Biochemist: The target is a bacterial HIRAN domain-containing protein, possibly just one domain of it: MYEPSRVLLSFHIAGFQYADGALVLGDLKAGDKLTLCAERDNPHDPEAVAIYYGKTKLGYVPGNEVGPLSLMMYYGHEDVFEARVQQVAPERSPWHQVRVGLYVVDAR

The starting binder is an antibody Fv: VH: EVQLVQSGAEVKKPGSSVKVSCKASGYTITKLGTHWVRQAPGQGLEWIGEINPAWDYTNYNQKFKDRATLTVDKSTSTAYMELSSLRSEDTAVYYCARTSPPELYPISLDIWGQGTLVTVSS VL: DIQMTQSPSSVSASVGDRVTITCKASQGISYYLAWYQQKPGKSPKLLIYAASYLASGVPSRFSDSGSGTDFTLTISSLQPEDFATYFCQQSYDDVLTFGGGTKVEIK

Co-folded model of the target and the binder:
Amino acid sequence: MYEPSRVLLSFHIAGFQYADGALVLGDLKAGDKLTLCAERDNPHDPEAVAIYYGKTKLGYVPGNEVGPLSLMMYYGHEDVFEARVQQVAPERSPWHQVRVGLYVVDAR
Amino acid sequence: EVQLVQSGAEVKKPGSSVKVSCKASGYTITKLGTHWVRQAPGQGLEWIGEINPAWDYTNYNQKFKDRATLTVDKSTSTAYMELSSLRSEDTAVYYCARTSPPELYPISLDIWGQGTLVTVSS
Amino acid sequence: DIQMTQSPSSVSASVGDRVTITCKASQGISYYLAWYQQKPGKSPKLLIYAASYLASGVPSRFSDSGSGTDFTLTISSLQPEDFATYFCQQSYDDVLTFGGGTKVEIK
Repeated sequence: MYEPSRVLLSFHIAGFQYADGALVLGDLKAGDKLTLCAERDNPHDPEAVAIYYGKTKLGYVPGNEVGPLSLMMYYGHEDVFEARVQQVAPERSPWHQVRVGLYVVDAR
Repeated sequence: EVQLVQSGAEVKKPGSSVKVSCKASGYTITKLGTHWVRQAPGQGLEWIGEINPAWDYTNYNQKFKDRATLTVDKSTSTAYMELSSLRSEDTAVYYCARTSPPELYPISLDIWGQGTLVTVSS
Repeated sequence: DIQMTQSPSSVSASVGDRVTITCKASQGISYYLAWYQQKPGKSPKLLIYAASYLASGVPSRFSDSGSGTDFTLTISSLQPEDFATYFCQQSYDDVLTFGGGTKVEIK
């Protein structure tokens, strides 16, 4: 059986210091699932993909990383991957506190 | 208009302290990090530290850890950098700078104050 | 601390010249790099962020290439207002460090 563990991307959440992550930082743990939301009307980047923990916006997939992901989401292929908290480091500067992994999943 | 306006030049004696102010306008100072950077005459840029009030976070260059204190007064929208036990080597222009707001990218310092010359002489 | 080494320390050039400035990090910093321009008597001005993107109002003759440890700032056709000192800066670490600077001067 093929295991769905391949990492597509790993990054610090961009803009974490400007979003609502401080409200939930104490609750975030490695392995927690995150929700991705394309923001096609984002004035800074129409490819922008926001990252949520429940209803709390944590920030964005970095612009340097987002192109292929945004394209896959535009064509409706988001079900082949999932976003999870990879690391939480509350002692670091806010922009380095949360790493996210984007993983390939087996959709069987 | 977003800007950072710093206090005026200071002349100090060795062993004393200086406190430089940095008044923010056009944004909420407590929502973004403020960095302090100095530049000795004819020299490059040296990072002193950062304060981010929203996260109750302060970090210092190890070189300054025992002598520098960063604070923010939200009621006046003003950041402060205090440097104690001054020496002649501390003669420099001191800048405050804001972390960048392009939410999609790693941070950078997008708005800088005009600089404050601190001269330490006997 | 991550050390940032810039070269050259100065460049003499004429208006219209192509100018390249290199910045090398002592370890991998991915795309966590910014470039600043500083004119005499002025504060630094953000030029490029995230190793590729122009700050607002920065003309397209400025560009960055590279990732990881080796980065290059290019000015494709030097203009009179571009004579300044340029600094790179990493934000990969919580302790920010700058390159030593490159002064671009009139030949």

Where do they meet?

Structural biologist: Every structure and binding effect here is a computed best guess, not a measurement. Numbering runs sequentially along each chain, and residues marked heavy or light are the antibody's. Heavy CDR3 lies across target Tyr18, Asp45, Tyr60, Gly63 and Trp95. Heavy CDR2 and light CDR3 share the target stretch from Arg92 to His96, while light CDR1 reaches target His12 and Glu65.

Biochemist: Heavy Leu104 contacts target Asp45, Ala48 and Tyr60, with a backbone hydrogen bond to Gly63. Light Asp94 salt-bridges target Arg92 and hydrogen-bonds Ser93 and His96. Could heavy p.Leu104Ile with light p.Asp94Thr boost predicted affinity?

Structural biologist: No, it likely reduces binding greatly, and no reliable complex emerges. Losing the charge at the centre of that polar network may be costly, but the two replacements cannot be separated.

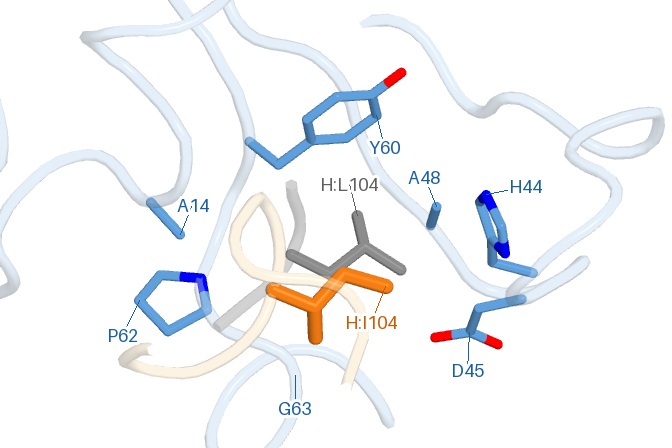
Heavy p.Leu104Ile is shown with the old side chain gray, the new one orange, and target residues including Asp45, Tyr60 and Gly63 blue. These views use one predicted model apiece and draw its polar contacts as dashes; the description keeps to bonds found in a majority of the models.

Biochemist: Heavy Tyr57 lies against target Arg92, Ser93 and Pro94, hydrogen-bonding Ser93. Light Tyr53 grazes target Gly63 and Asn64. Would heavy p.Tyr57Thr with light p.Tyr53Asp be preferred over the parent sequence?

Structural biologist: No, the parent sequence is predicted to bind far better. The variant's placement is uncertain, though threonine is presumably too short to cover what the heavy Tyr57 ring does.

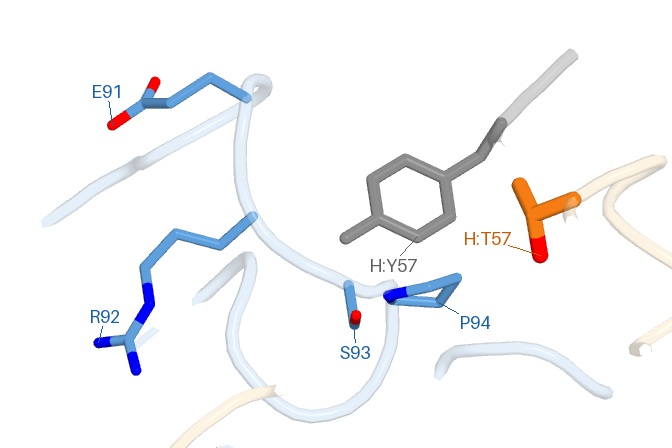
Heavy p.Tyr57Thr appears beside target Arg92, Ser93 and Pro94.

Biochemist: Heavy Glu103 touches target Tyr18 and Tyr60 and pairs backbones with Gly15, while heavy Leu104 meets target Asp45, Ala48 and Tyr60. Rate heavy p.Glu103Tyr with p.Leu104Ile.

Structural biologist: Harmful, most likely. The prediction gives no dependable contacts to explain why.

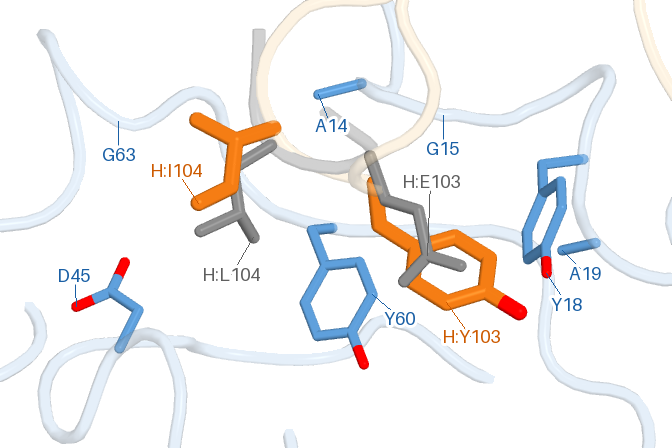
Heavy p.Glu103Tyr and p.Leu104Ile appear with target Gly15, Tyr18, Asp45 and Tyr60.

Biochemist: Heavy Pro102 has no consistent partner, and heavy Leu104 rests against target Asp45, Ala48 and Tyr60. Does heavy p.Pro102Phe with p.Leu104Arg weaken modelled binding?

Structural biologist: No, it is predicted to strengthen it greatly, and this becomes the parent sequence. Heavy Arg104 keeps leucine's contacts and adds a salt bridge to target Asp45, although light Tyr32 loses its hydrogen bond to target His12. Giving the carboxylate a partner plausibly helps. Heavy Phe102 finds no lasting contact but could influence the loop's shape.

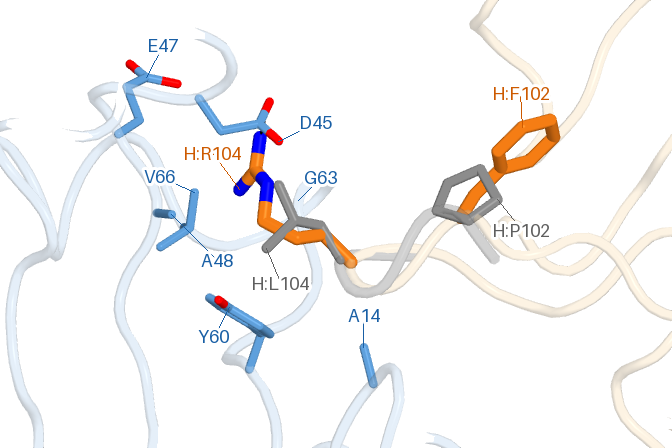
Heavy p.Pro102Phe and p.Leu104Arg appear with target Asp45, Ala48 and Tyr60.

Biochemist: Heavy Arg104 now pairs with target Asp45. Light Tyr31 covers target Pro62, Asn64 and Glu65, hydrogen-bonding the last. Could heavy p.Arg104Ile with light p.Tyr31Asp raise predicted affinity?

Structural biologist: No, it likely lowers it sharply, leaving no convincing bound arrangement. Isoleucine cannot form the salt bridge, and aspartate may repel target Glu65.

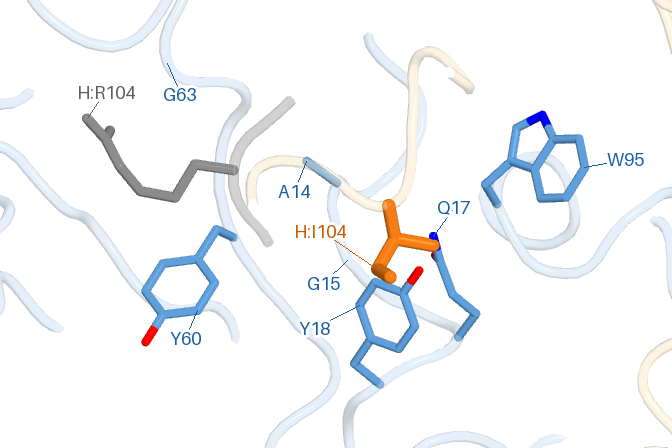
Heavy p.Arg104Ile is overlaid on the parent's pose, with target Tyr18, Tyr60 and Gly63.

Biochemist: Heavy Ser100 hydrogen-bonds target Tyr18 through its backbone, and light Tyr31 bonds to target Glu65. Would heavy p.Ser100Leu with light p.Tyr31Lys engage the target better?

Structural biologist: No, the parent sequence is expected to bind far better, and the variant cannot be placed reliably. Leucine might crowd the heavy loop, or lysine might be a poor substitute for the ring despite its complementary charge.

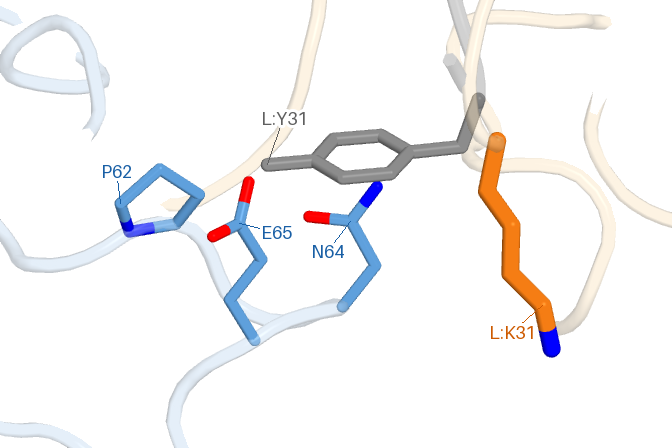
Light p.Tyr31Lys appears beside target Pro62, Asn64 and Glu65.

Biochemist: Heavy Glu103 contacts target Gly15 and Tyr60, and the light Tyr92 backbone bonds to target His96. How do you rate heavy p.Glu103Phe with light p.Tyr92Asn?

Structural biologist: Harmful, by prediction. Both backbone bonds survive, heavy Phe103 adds packing against target Tyr18, and heavy Trp55 reaches target Gly21, so the contacts do not explain the decline.

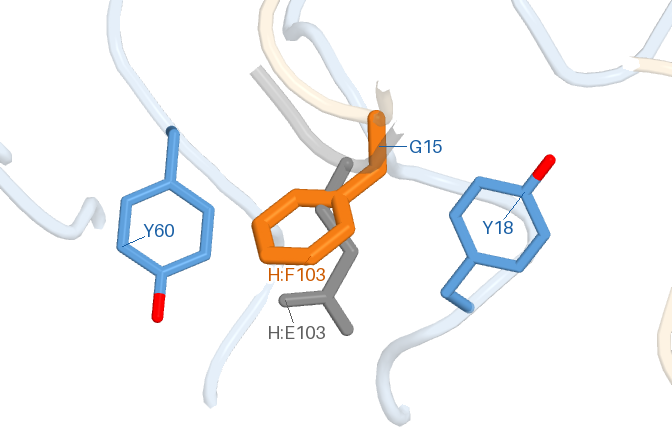
Heavy p.Glu103Phe appears among target Gly15, Tyr18 and Tyr60.

Biochemist: With heavy Glu103 against target Tyr60 and light Tyr31 bonded to target Glu65, does heavy p.Glu103Val with light p.Tyr31Asp weaken predicted binding?

Structural biologist: Yes, the computed loss is large, with no trustworthy geometry. Again, I suspect the exchange of a ring for an acid beside target Glu65, though valine may contribute.

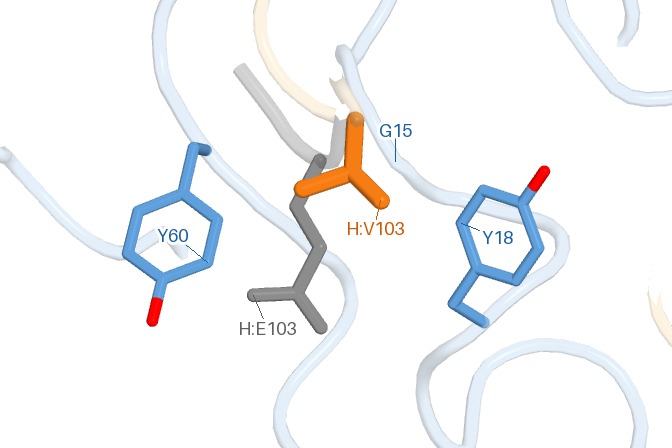
Heavy p.Glu103Val is drawn with target Gly15, Tyr18 and Tyr60.

Biochemist: Heavy Tyr105 rests on target Gly63, and light Ser91 brushes target Trp95 and His96. Could heavy p.Tyr105Leu with light p.Ser91Lys boost modelled binding?

Structural biologist: No, binding likely falls steeply, and the complex is poorly defined. Lysine may not fit where serine does, and leucine lacks a flat face to lay against glycine.

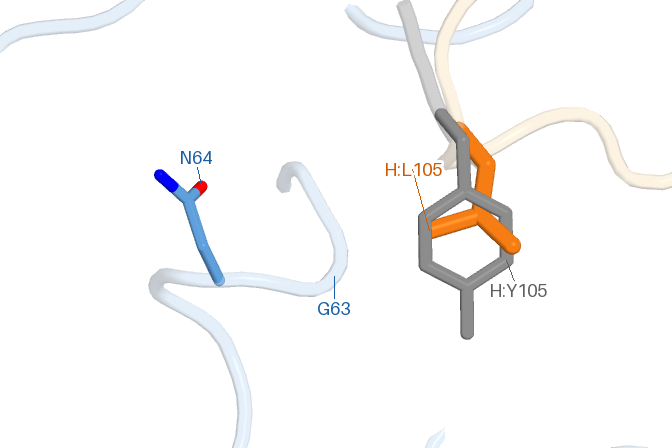
Heavy p.Tyr105Leu appears beside target Gly63 and Asn64.

Biochemist: Heavy Arg104 and light Tyr31 engage target Asp45 and Glu65, respectively. Would heavy p.Arg104Thr with light p.Tyr31Asp be preferred?

Structural biologist: No, the predictions strongly favor the parent sequence and leave the variant's position unresolved. Every round with light Asp31 has gone this way, which casts suspicion on it without isolating it.

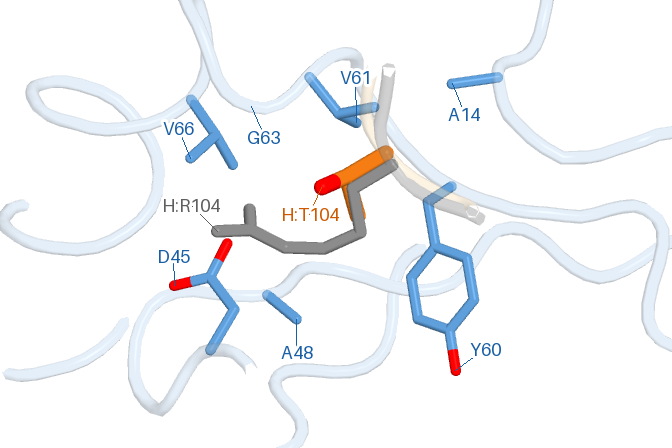
Heavy p.Arg104Thr appears among target Asp45, Ala48 and Tyr60.

Biochemist: Heavy Arg104 also packs against target Ala48, Tyr60 and Gly63, whereas light Tyr53 only skims target Gly63 and Asn64. Rate heavy p.Arg104Gly with light p.Tyr53Glu.

Structural biologist: Very harmful, most likely, with no clear binding mode predicted. Glycine gives up both side-chain packing and the salt bridge, and may loosen the loop. The glutamate's share is unknown.

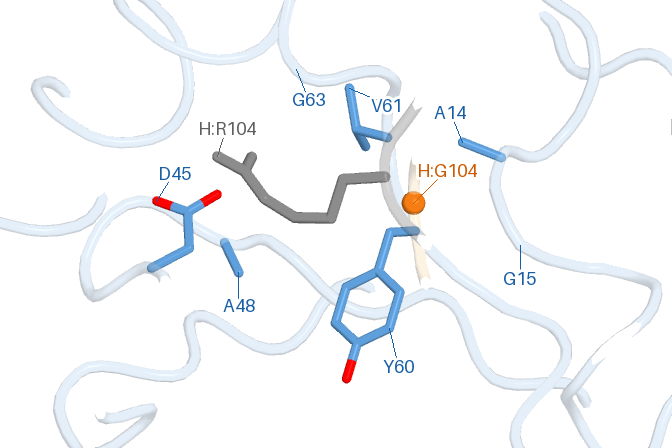
Heavy p.Arg104Gly is drawn with target Asp45, Tyr60 and Gly63.

Biochemist: Heavy Ile107 leans on target Trp95, and light Tyr53 still skims target Gly63 and Asn64. Does heavy p.Ile107Pro with light p.Tyr53Pro weaken computed binding?

Structural biologist: No, it is predicted to strengthen it, and both replacements enter the parent sequence. Heavy Pro107 stays against target Trp95, while light Pro53 has no regular partner. Heavy Tyr105 gains target Asn64, light Tyr32 regains its bond to target His12, and the light Tyr92 backbone switches from target His96 to Arg92. Heavy Glu50 leaves target Trp95, and heavy Tyr57 loses its bond to the target Ser93 side chain. Proline restricts the backbone, so either replacement might favor a loop shape that fits.

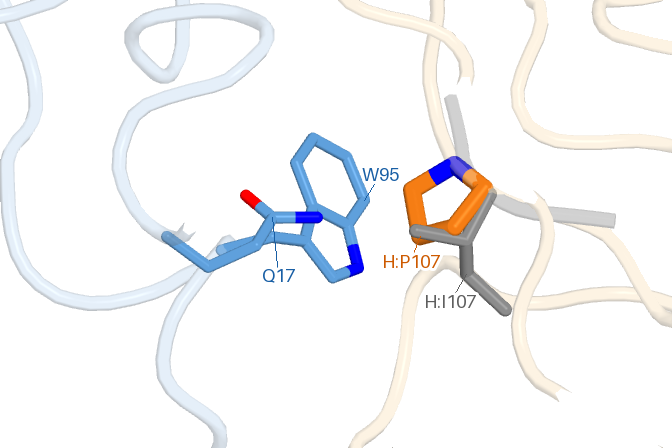
Heavy p.Ile107Pro appears with target Gln17 and Trp95.

Biochemist: Heavy Glu103 and Arg104 both touch target Tyr60, and the arginine salt-bridges target Asp45. Could heavy p.Glu103Lys with p.Arg104Thr increase predicted affinity?

Structural biologist: Yes, it likely does, and this becomes the parent sequence. Both residues still meet target Tyr60 and keep their backbone bonds to Gly15 and Gly63. Heavy Thr104 hydrogen-bonds target Asp45, and light Tyr92 recovers its bond to target His96. A hydroxyl apparently serves the carboxylate without a salt bridge, while lysine may keep the loop's charge favorable near that acid.

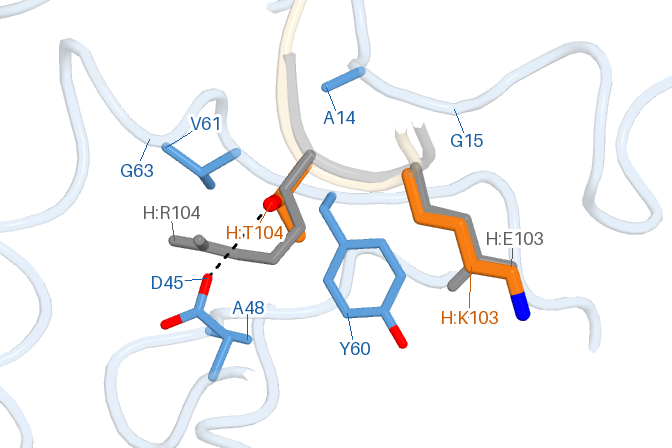
Heavy p.Glu103Lys and p.Arg104Thr appear with target Gly15, Asp45, Tyr60 and Gly63.

Biochemist: So heavy Lys103 lies on target Tyr60, and heavy Thr104 bonds to target Asp45. Would heavy p.Lys103Ser with p.Thr104Val be preferred?

Structural biologist: No, the parent sequence is modelled to bind far better. The backbone bonds persist, but serine loses target Tyr60. Valine keeps that packing and resembles threonine in shape, yet has no hydroxyl for target Asp45. Either loss could matter.

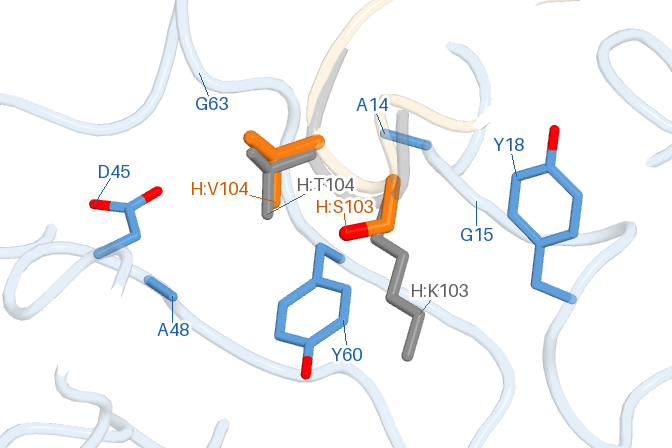
Heavy p.Lys103Ser and p.Thr104Val appear with target Gly15, Asp45 and Tyr60.

Biochemist: Light Tyr31 spans target Pro62, Asn64 and Glu65, while light Asp93 hardly reaches target Arg92 and His96. Rate light p.Tyr31Ser with p.Asp93Arg.

Structural biologist: Harmful, the predictions suggest. Serine hydrogen-bonds target Asn64, and arginine stays peripheral. Light Tyr32 gains a bond to the target His12 backbone, and light Ala50 packs against target Asn64, but these gains may not repay losing tyrosine's packing and its bond to target Glu65.

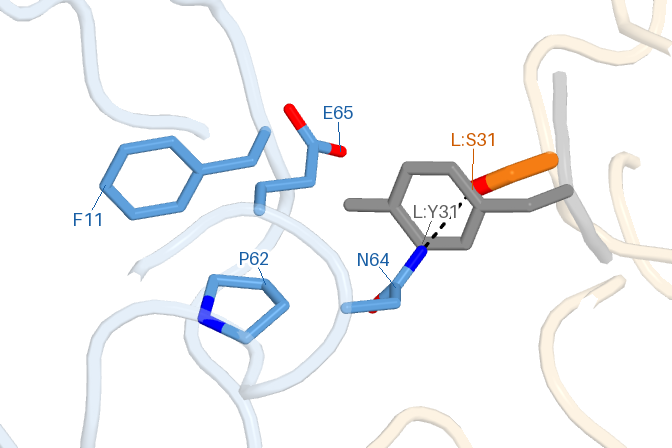
Light p.Tyr31Ser is drawn with target Pro62, Asn64 and Glu65.

Biochemist: Heavy Leu32 contacts target Tyr18, and heavy Pro107 contacts target Trp95. Does heavy p.Leu32Tyr with p.Pro107Leu weaken predicted binding?

Structural biologist: Yes, it is expected to. Both positions keep their partners, heavy Glu50 engages target Ser93 and Trp95, and heavy Thr99 bonds to target Tyr18. However, heavy Pro106 and light Tyr32 come away from target Trp95, so disturbed packing around that ring may be the cost.

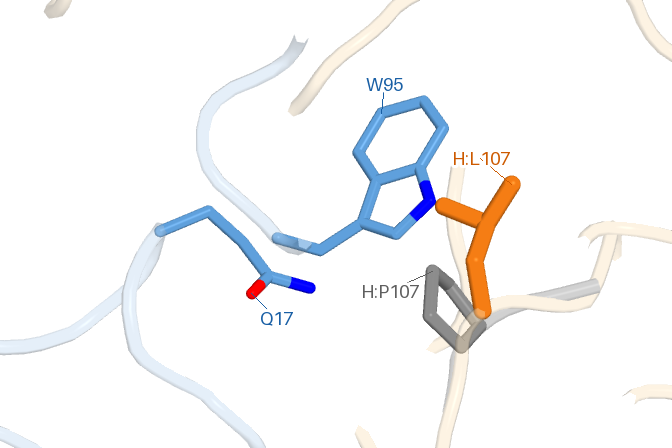
Heavy p.Pro107Leu appears beside target Gln17 and Trp95.

Biochemist: Heavy Glu50 just grazes target Ser93, and the light Ala50 backbone hydrogen-bonds target Asn64. Could heavy p.Glu50Ser with light p.Ala50Glu boost computed affinity?

Structural biologist: No, it likely reduces it greatly. The serine has no stable contact, the bond to target Asn64 disappears, and light Tyr32 stops packing against target His12. Glutamate may be too large for alanine's place, although the heavy replacement could also matter.

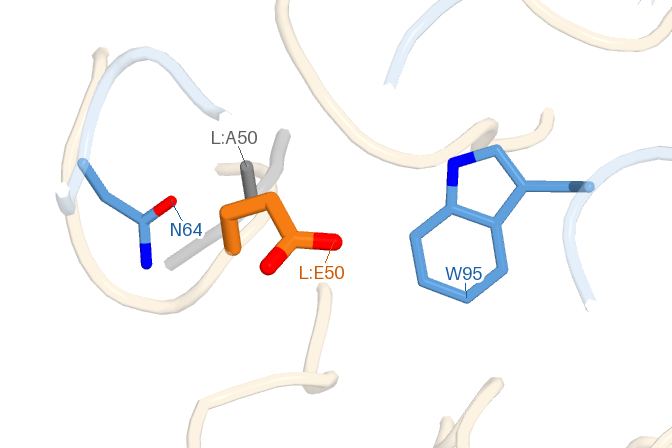
Light p.Ala50Glu appears with target Asn64 and Trp95.

Biochemist: Heavy Pro101 brushes target Tyr18, and heavy Phe102 brushes target Gly15 and Tyr18. Would heavy p.Pro101Ala with p.Phe102Tyr be preferred?

Structural biologist: No, the parent sequence is predicted to bind far better. Both new residues only skim target Tyr18, heavy Lys103 gains packing there, and light Tyr31 loses target Pro62. Such small shifts hardly explain the drop, though removing proline might relax the loop.

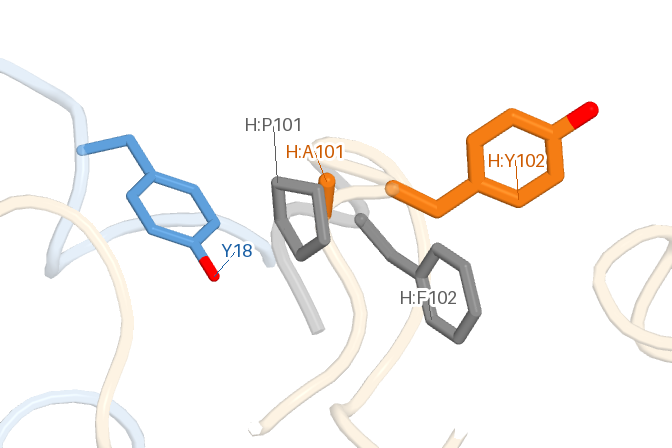
Heavy p.Pro101Ala and p.Phe102Tyr appear beside target Tyr18.

Biochemist: Which design comes out best overall?

Structural biologist: The one carrying heavy p.Pro102Phe, p.Glu103Lys, p.Leu104Thr and p.Ile107Pro with light p.Tyr53Pro. It has a confidently modelled interface and is predicted to bind far better than the start: VH: EVQLVQSGAEVKKPGSSVKVSCKASGYTITKLGTHWVRQAPGQGLEWIGEINPAWDYTNYNQKFKDRATLTVDKSTSTAYMELSSLRSEDTAVYYCARTSPFKTYPPSLDIWGQGTLVTVSS VL: DIQMTQSPSSVSASVGDRVTITCKASQGISYYLAWYQQKPGKSPKLLIYAASPLASGVPSRFSDSGSGTDFTLTISSLQPEDFATYFCQQSYDDVLTFGGGTKVEIK

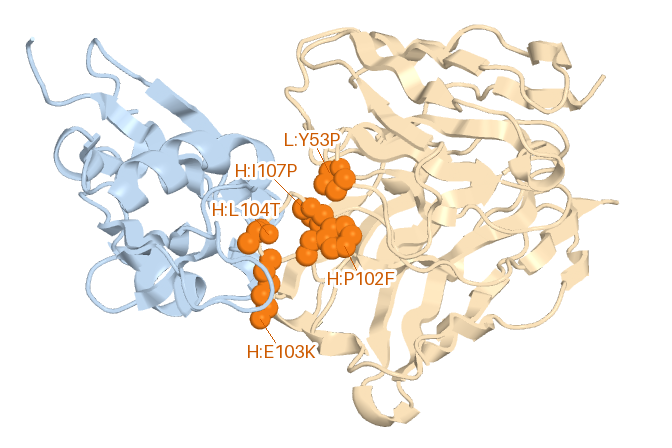
The whole complex shows the target in pale blue, the binder in pale orange, and side chains that differ from the start as orange spheres.

Biochemist: What does this target want from a binder?

Structural biologist: The predictions favor a heavy CDR3 that pairs backbones with target Gly15 and Gly63 and offers Asp45 a hydrogen-bond donor, threonine or arginine, at heavy 104. Alongside threonine, they favor lysine at heavy 103, long enough to lie on target Tyr60. Prolines at heavy 106 and 107 suit target Trp95.

They also favor keeping the aromatics: heavy Trp55 and Tyr57 around target Pro94, light Tyr31 at target Glu65, and light Tyr32 at target His12. Light 94 is best left acidic for target Arg92, and light 50 and 91 small.

Designs fare worse in the predictions when they replace light Tyr31 or heavy Pro101, or put isoleucine, valine or glycine at heavy 104. Since the replacements all come in pairs, each single-position preference remains an inference.